# Shaping a minibinder against a bacterial YCII-related protein

The target was a bacterial YCII-related domain-containing protein. The site considered here combined a largely helical surface with neighbouring strands.

Target sequence: MNDSLPFYLVLAMRTPDFQPEAGVAHQAFLQDLIEQGLLELTGPFTDGSGGAYILRTTDIETATKIAHNDPLHITGSSTLTVHEWRAHRPRAGE

Starting binder, 66 residues: SEAERERRENEELKKAYIKVSDAHVRLYPEEKGIVDKILALVKSPDFAENKKEILELVEENLGVNN

A model of the two together, with the target as the first chain:
């Protein structure tokens, strides 16, 4: 649908103030992004330090506004950074 | 009031648990049994008293957050 939009990588690194209930709210927030077609990929880092998700939006300002509505950001549970990312998938046989 | 604020916060938290649980079972249908147990606690009149237990079950069984 939005294959021409850039990727915006959101890194969410946990702070000492991480609140597990904020993590639950964050998952509901991600579900809302899925329904809007804005979420490309998401997942935790397996060492428990945090996680990342990728937004498909028109620009960094829009991506940042979305990330600032994330309960992880709002509660101070994680420090969020947003990066425009010119990612590609290396493909054998395409 | 503080009581009204707490009631609103609990309702929002219930909604989040239900949304997360429903999404989880769509990805992992084999885990429906534990999700149903969590939802029973979430929807119980004793939600406020069970909040810590619910969170522990969710963290332990529904997996990691970002």
């Amino acid at each position: 649908m939005n294959d021409s939009l850039p990727f915006y990588l959101v890194l969410a690194m946990r702070t000492p103030d991480f609140q597990p209930e904020a993590g639950v709210a964050h998952q509901a927030f991600l579900q809302d992004l899925i329904e809007q077609g804005l979420l490309e990929l998401t997942g935790p880092f397996t060492d428990g330090s945090g996680g990342a998700y990728i937004l498909r939006t028109t620009d960094i300002e829009t991506a940042t506004k979305i990330a600032h509505n994330d309960p992880l950001h709002i509660t101070g549970s994680s420090t969020l950074t947003v990066h425009e990312w010119r990612a590609h998938r290396p493909r054998a046989g395409e | 009031s503080e009581a009204e604020r707490e009631r609103r916060e609990n309702e929002e938290l219930k909604k989040a648990y239900i949304k997360v649980s429903d999404a989880h079972v769509r990805l992992y249908p084999e885990e429906k049994g534990i999700v149903d147990k969590i939802l029973a606690l979430v929807k119980s009149p004793d939600f406020a008293e069970n909040k810590k237990e619910i969170l522990e079950l969710v963290e332990e069984n529904l997996g990691v957050n970002n």

All structures were computed, and every outcome came from comparing predictions rather than measurements. Each variant was built on and judged against the template, meaning the best design up to that point.

## The binder's tail and the helices before it

The first variant changed binder arginine 26 to leucine, leucine 55 to tyrosine and asparagine 66 to glutamine. The starting design had no reliable placement on the target, so the original contacts were unknown. In summary, the prediction was a setback. The variant could not be placed either, leaving the result unexplained.

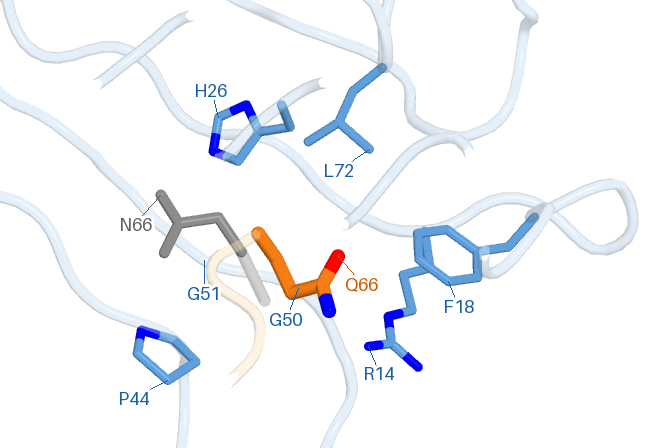
Asparagine 66 to glutamine near target Arg14 and His26, with the old side chain gray, the new one orange and target residues blue. Throughout, dashed lines are the polar contacts of just the one model drawn; the discussion ignores those that don't recur across predictions.

Binder asparagine 65, in the C-terminal tail and likewise without assignable contacts, was changed to proline. Predicted binding was greatly improved, and this variant became the template. The binder now took a defined position, with Pro65 resting against target Gly23 and Gln27 and its backbone hydrogen-bonded to Arg14. Proline's ring restricts backbone rotation, which probably held the tail in a shape suited to the site.

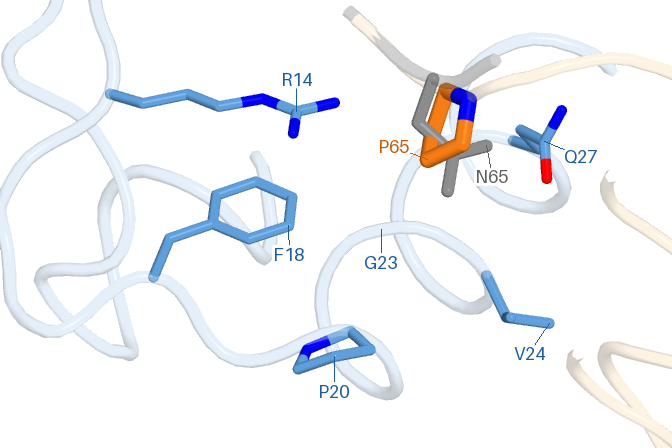
Asparagine 65 to proline, with target Arg14, Gly23 and Gln27.

Next came leucine 13 to tyrosine, proline 65 to glycine and asparagine 66 to proline. Leu13, in the binder's first helix, had touched target Glu21 and Val24. Beside Pro65, Asn66 had hydrogen-bonded to target His26 and Thr42 and, through its backbone, to Arg14. The changes appeared to impair modelled binding severely. No dependable placement remained, perhaps because both tail anchors were altered, although no single change could be blamed.

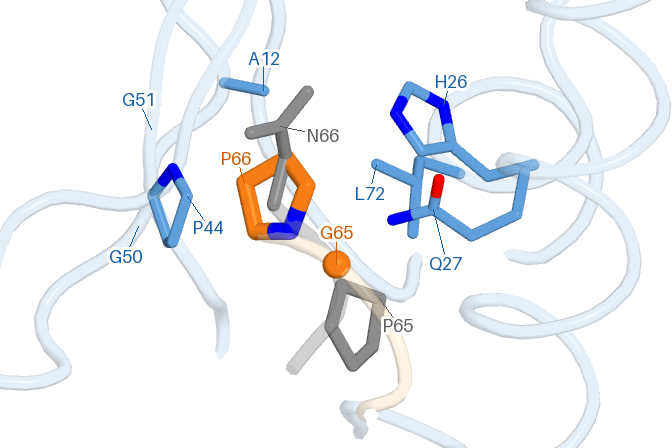
Asparagine 66 to proline and proline 65 to glycine, with target His26, Gln27 and Gly51.

Proline 65 to tyrosine, made alone, replaced the ring lying against target Gly23 and Gln27. This variant was dropped, being predicted to bind far worse. Tyr65 kept those contacts and the bond to Arg14 and also reached target Val24, while binder Val64 met target Pro44. Added contact apparently could not make up for proline's backbone restraint.

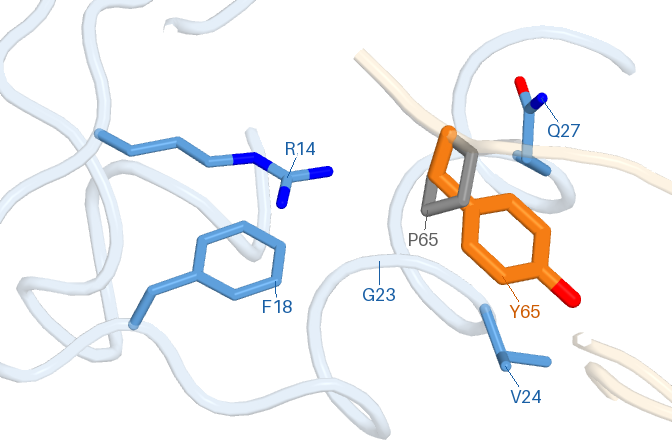
Proline 65 to tyrosine, with target Gly23, Val24 and Gln27.

Asparagine 66 to leucine replaced a polar side chain nestled against target His26, Gly43 and Gly51 with a nonpolar one of similar size. It rendered the binder much less potent in the prediction. Leu66 retained the backbone bond to Arg14 and added target Pro44 and Ala52 as neighbours, but the hydrogen bonds to His26 and Thr42 disappeared. This pocket seemed to reward polar pairing over hydrophobic filling.

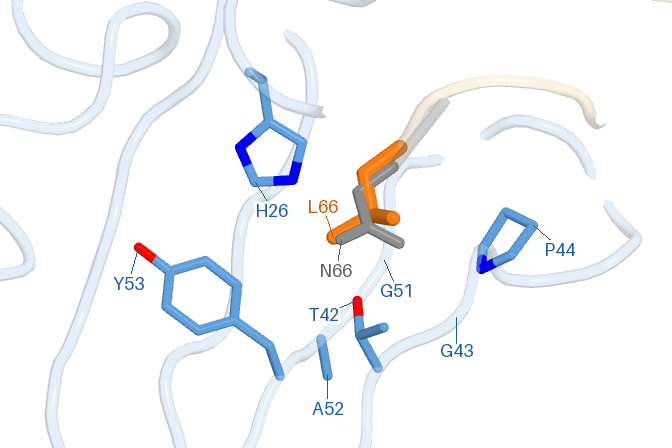
Asparagine 66 to leucine, with target His26, Thr42, Pro44 and Ala52.

In the binder's helices, leucine 13 to valine, alanine 16 to serine and leucine 55 to isoleucine came together. Leu13 had touched target Glu21 and Val24, Ala16 had touched Val24, and Leu55 had touched Pro20. Against the template, the variant was expected to bind far worse. Its position became uncertain. Valine and isoleucine branch close to the backbone and may have suited these helices poorly, but the effects were not separated.

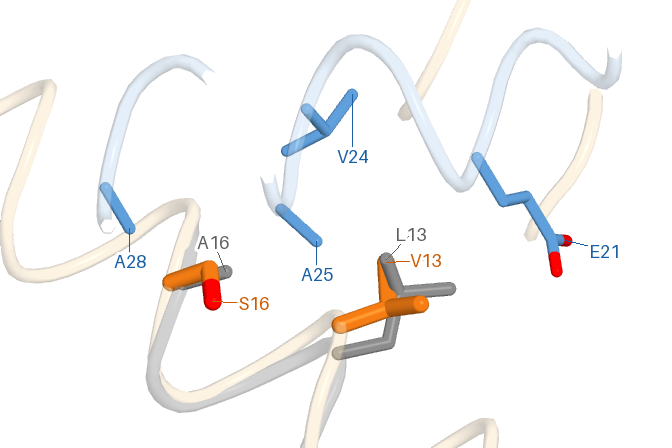
Alanine 16 to serine and leucine 13 to valine, overlaid on the template's pose near target Glu21 and Val24.

Asparagine 66 to phenylalanine put an aromatic ring in place of the partner of target His26 and Thr42. The computed result was a large setback. The binder had no settled position, plausibly because the ring was bulkier than the amide and lacked its hydrogen-bonding groups.

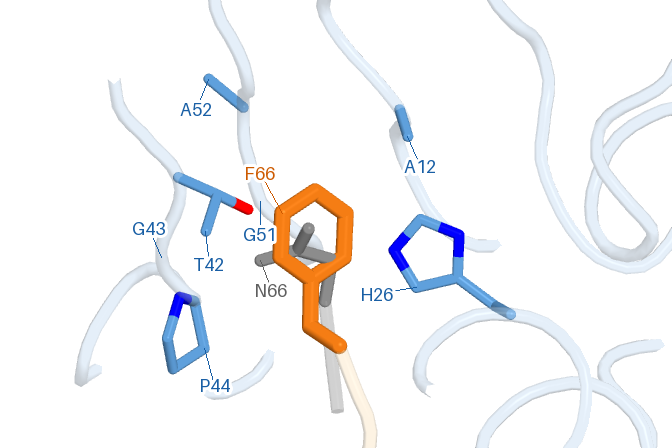
Asparagine 66 to phenylalanine, with target His26, Thr42 and Gly43.

Another variant combined lysine 19 to leucine, glycine 63 to lysine and asparagine 66 to threonine. Binder Lys19 had formed salt bridges with target Asp32 and Glu35, Gly63 had grazed Gln27, and Asn66 had occupied the His26 pocket. Predicted binding was badly impaired, and no trustworthy arrangement emerged. Removing the charge at 19 or shortening the polar reach at 66 could each have contributed.

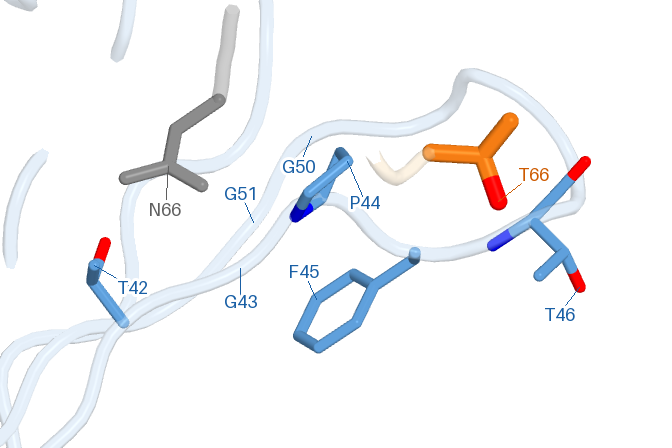
Asparagine 66 to threonine, overlaid on the template's pose near target Thr42, Gly43 and Gly51.

Asparagine 66 to aspartate kept the shape of the side chain beside target His26 and Thr42 while making it an acid. It appeared to weaken modelled binding sharply, and the binder could no longer be placed reliably. Asparagine both donates and accepts hydrogen bonds, whereas charged aspartate only accepts them and is costly to bury, so the pocket probably preferred a neutral amide.

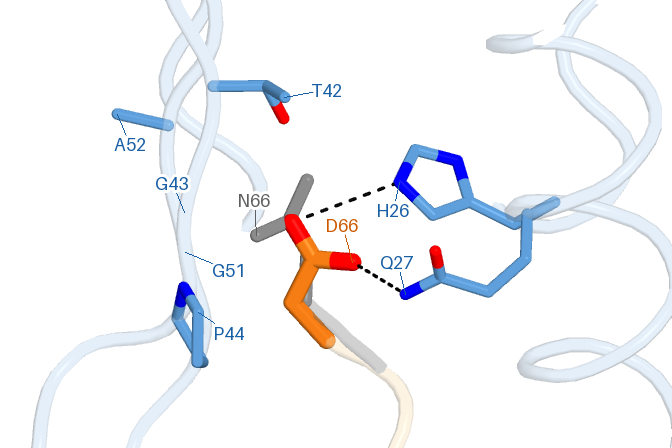
Asparagine 66 to aspartate, with target His26, Thr42 and Gly43.

Alanine 16 to threonine, proline 65 to serine and asparagine 66 to serine altered binder residues that had met target Val24, Gly23 and His26, respectively. The variant was discarded, with far worse predicted binding. Its contacts could not be established, though a looser tail lacking its amide was a reasonable explanation.

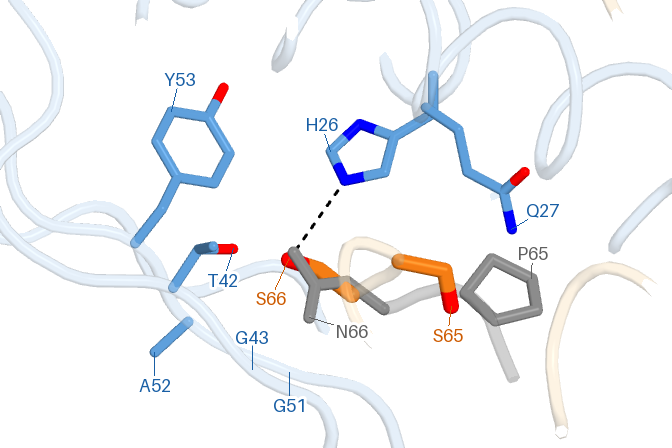
Asparagine 66 and proline 65 each to serine, with target His26, Gln27 and Thr42.

## The helical face opposite target Pro20 and Val24

Leucine 55, which lay against target Pro20 from the binder's third helix, was changed to phenylalanine. This left the binder far less potent by prediction. Phe55 still touched Pro20, so the contacts did not explain the loss; the larger, flat ring may have fitted less comfortably.

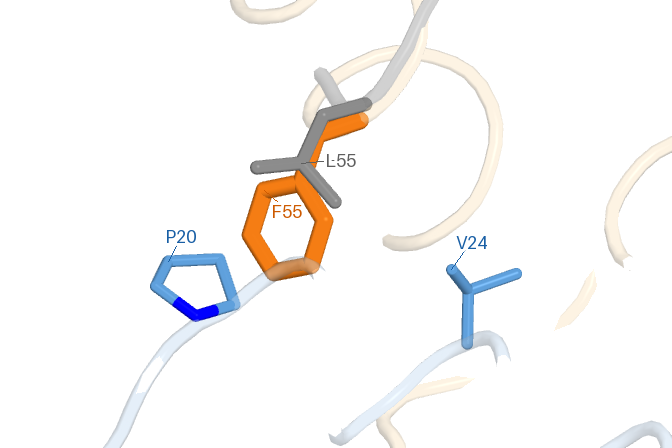
Leucine 55 to phenylalanine, with target Pro20 and Val24.

Leucine 55 to glycine removed the side chain facing target Pro20 altogether. Relative to the template, computed binding was far worse, and the complex lost its defined arrangement. Glycine offers little packing surface and tends to destabilize helices. Together with phenylalanine, it suggested a need for leucine's particular size and shape.

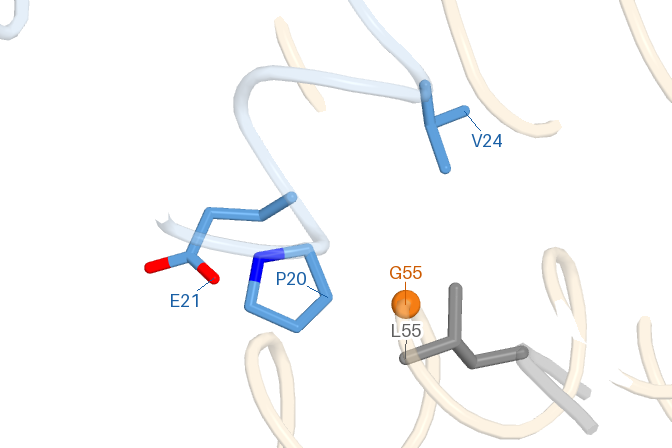
Leucine 55 to glycine, with target Pro20, Glu21 and Val24.

Alanine 16 to leucine, tyrosine 17 to arginine and lysine 51 to methionine followed. Binder Ala16 and Tyr17 had both pressed against target Val24, while Lys51 had only brushed Glu21. Overall, this was a major predicted setback. No clear placement survived, possibly because added bulk and charge disturbed the fit around Val24.

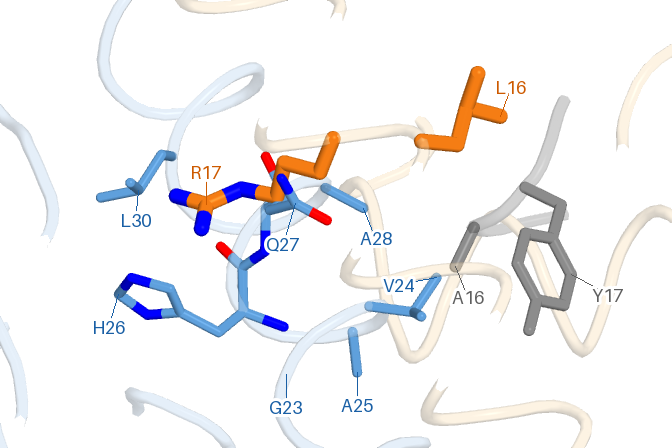
Alanine 16 to leucine and tyrosine 17 to arginine, overlaid on the template's pose near target Val24 and Ala28.

## The periphery and the central contacts

Glutamate 31, in the binder's second helix and without lasting target contact, was changed to serine. Predicted binding was improved, and Ser31 joined Pro65 in the template. Serine made no persistent contact either, so the interface offered no direct explanation.

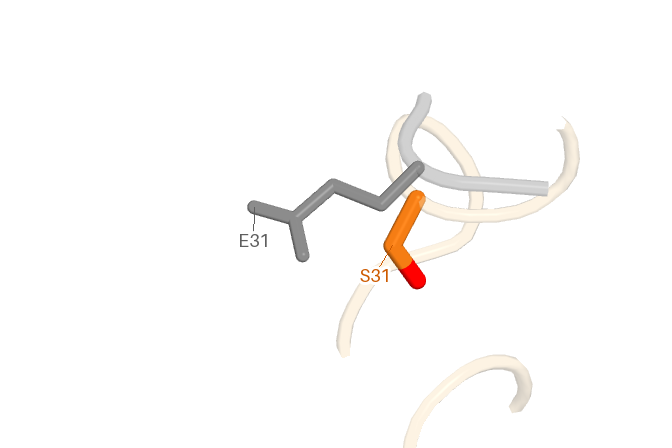
Glutamate 31 to serine, with no target residue close enough to be drawn.

The next changes were arginine 26 to lysine, valine 58 to phenylalanine and valine 64 to serine. The old residues had only skimmed the target: Arg26 at Gln31 and Glu35, Val58 at Gln27, and Val64 at Arg14, Gln27 and Pro44. The set appeared to improve modelled binding, and all three were carried forward. Lys26 had no regular target partner, Phe58 grazed Gln27, and Ser64 grazed Gln27 and Pro44. These faint contacts neither explained the gain nor singled out its source.

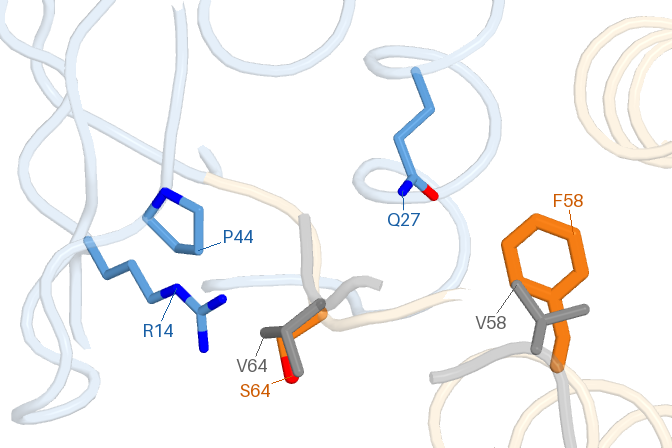
Valine 64 to serine and valine 58 to phenylalanine, with target Arg14, Gln27 and Pro44.

Alanine 16 to serine, now made alone, added a hydroxyl to the side chain touching target Val24. The variant brought no clear predicted gain or loss, and the template kept alanine. Ser16 still met Val24, which binder Phe58 now also reached. Serine was probably small enough to fit, hinting that the earlier loss involving it owed more to the changes at 13 and 55, although the template had since changed.

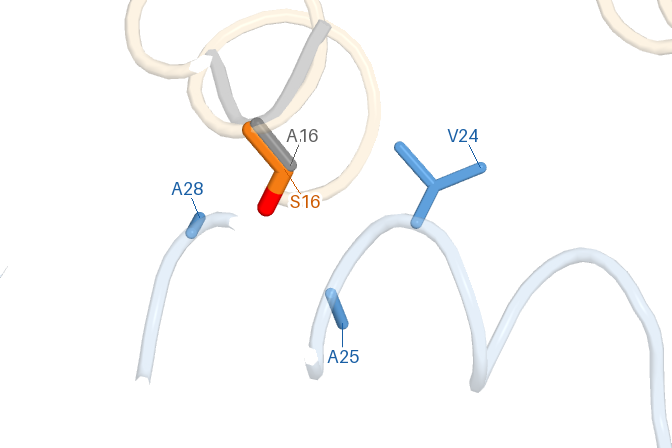
Alanine 16 to serine, with target Val24, Ala25 and Ala28.

Leucine 27 to arginine was combined with proline 65 to phenylalanine and asparagine 66 to phenylalanine. Binder Leu27 had made no lasting target contact, whereas both tail residues had bonded to Arg14. The changes made the binder far less potent in the prediction. Arg27 stayed uninvolved, Phe65 lost the Arg14 bond, and Phe66 reached target Ala12, Tyr53 and Leu72 but gave up hydrogen bonds to His26, Thr42 and the Gly43 backbone. A salt bridge from binder Lys51 to target Glu21 also vanished. Broader packing again seemed a poor substitute for specific polar contacts.

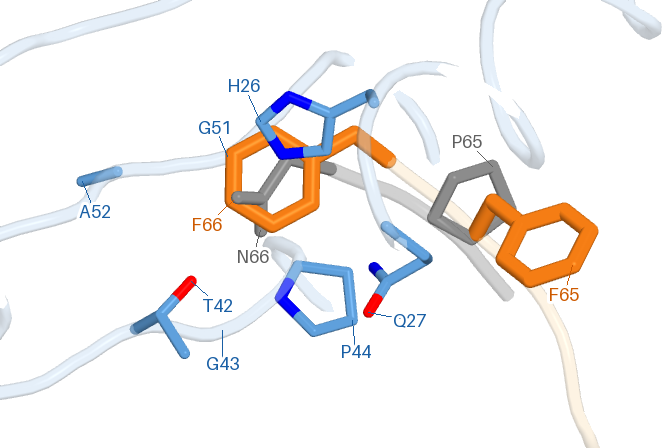
Asparagine 66 and proline 65 each to phenylalanine, with target His26, Gln27 and Thr42.

## The whole interface

The best design carried Lys26, Ser31, Phe58, Ser64 and Pro65. It had a confidently modelled interface and was predicted to bind far better than the start.

Final sequence: SEAERERRENEELKKAYIKVSDAHVKLYPESKGIVDKILALVKSPDFAENKKEILELFEENLGSPN

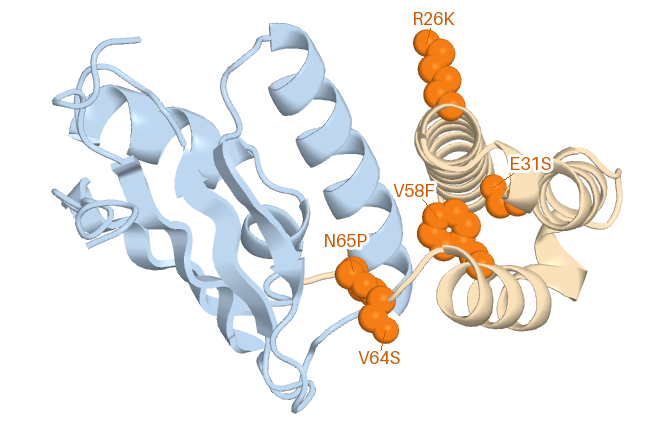
The final complex, with the target pale blue, the binder pale orange and side chains that differ from the start as orange spheres.

The predictions favored a tail with restraining proline at 65 and asparagine at 66, their backbones bonded to target Arg14 and the amide paired with His26, Thr42 and Gly43. On the binder's helices, they favored leucine at 55 against target Pro20, and Leu13, Tyr17 and a small residue at 16 around target Val24. Binder Val20 and Ala23 added packing along target Gln27, Ala28 and Gln31, while Lys19 paired with Asp32 and Glu35, and Lys51 with Glu21. Among these helical contacts, only positions 16 and 55 were tested individually.

The changes to avoid, according to the predictions, were replacing Pro65, exchanging the amide at 66 for an acid or a hydrophobic group, and enlarging or removing the side chain at 55, even where a replacement touched more of the target.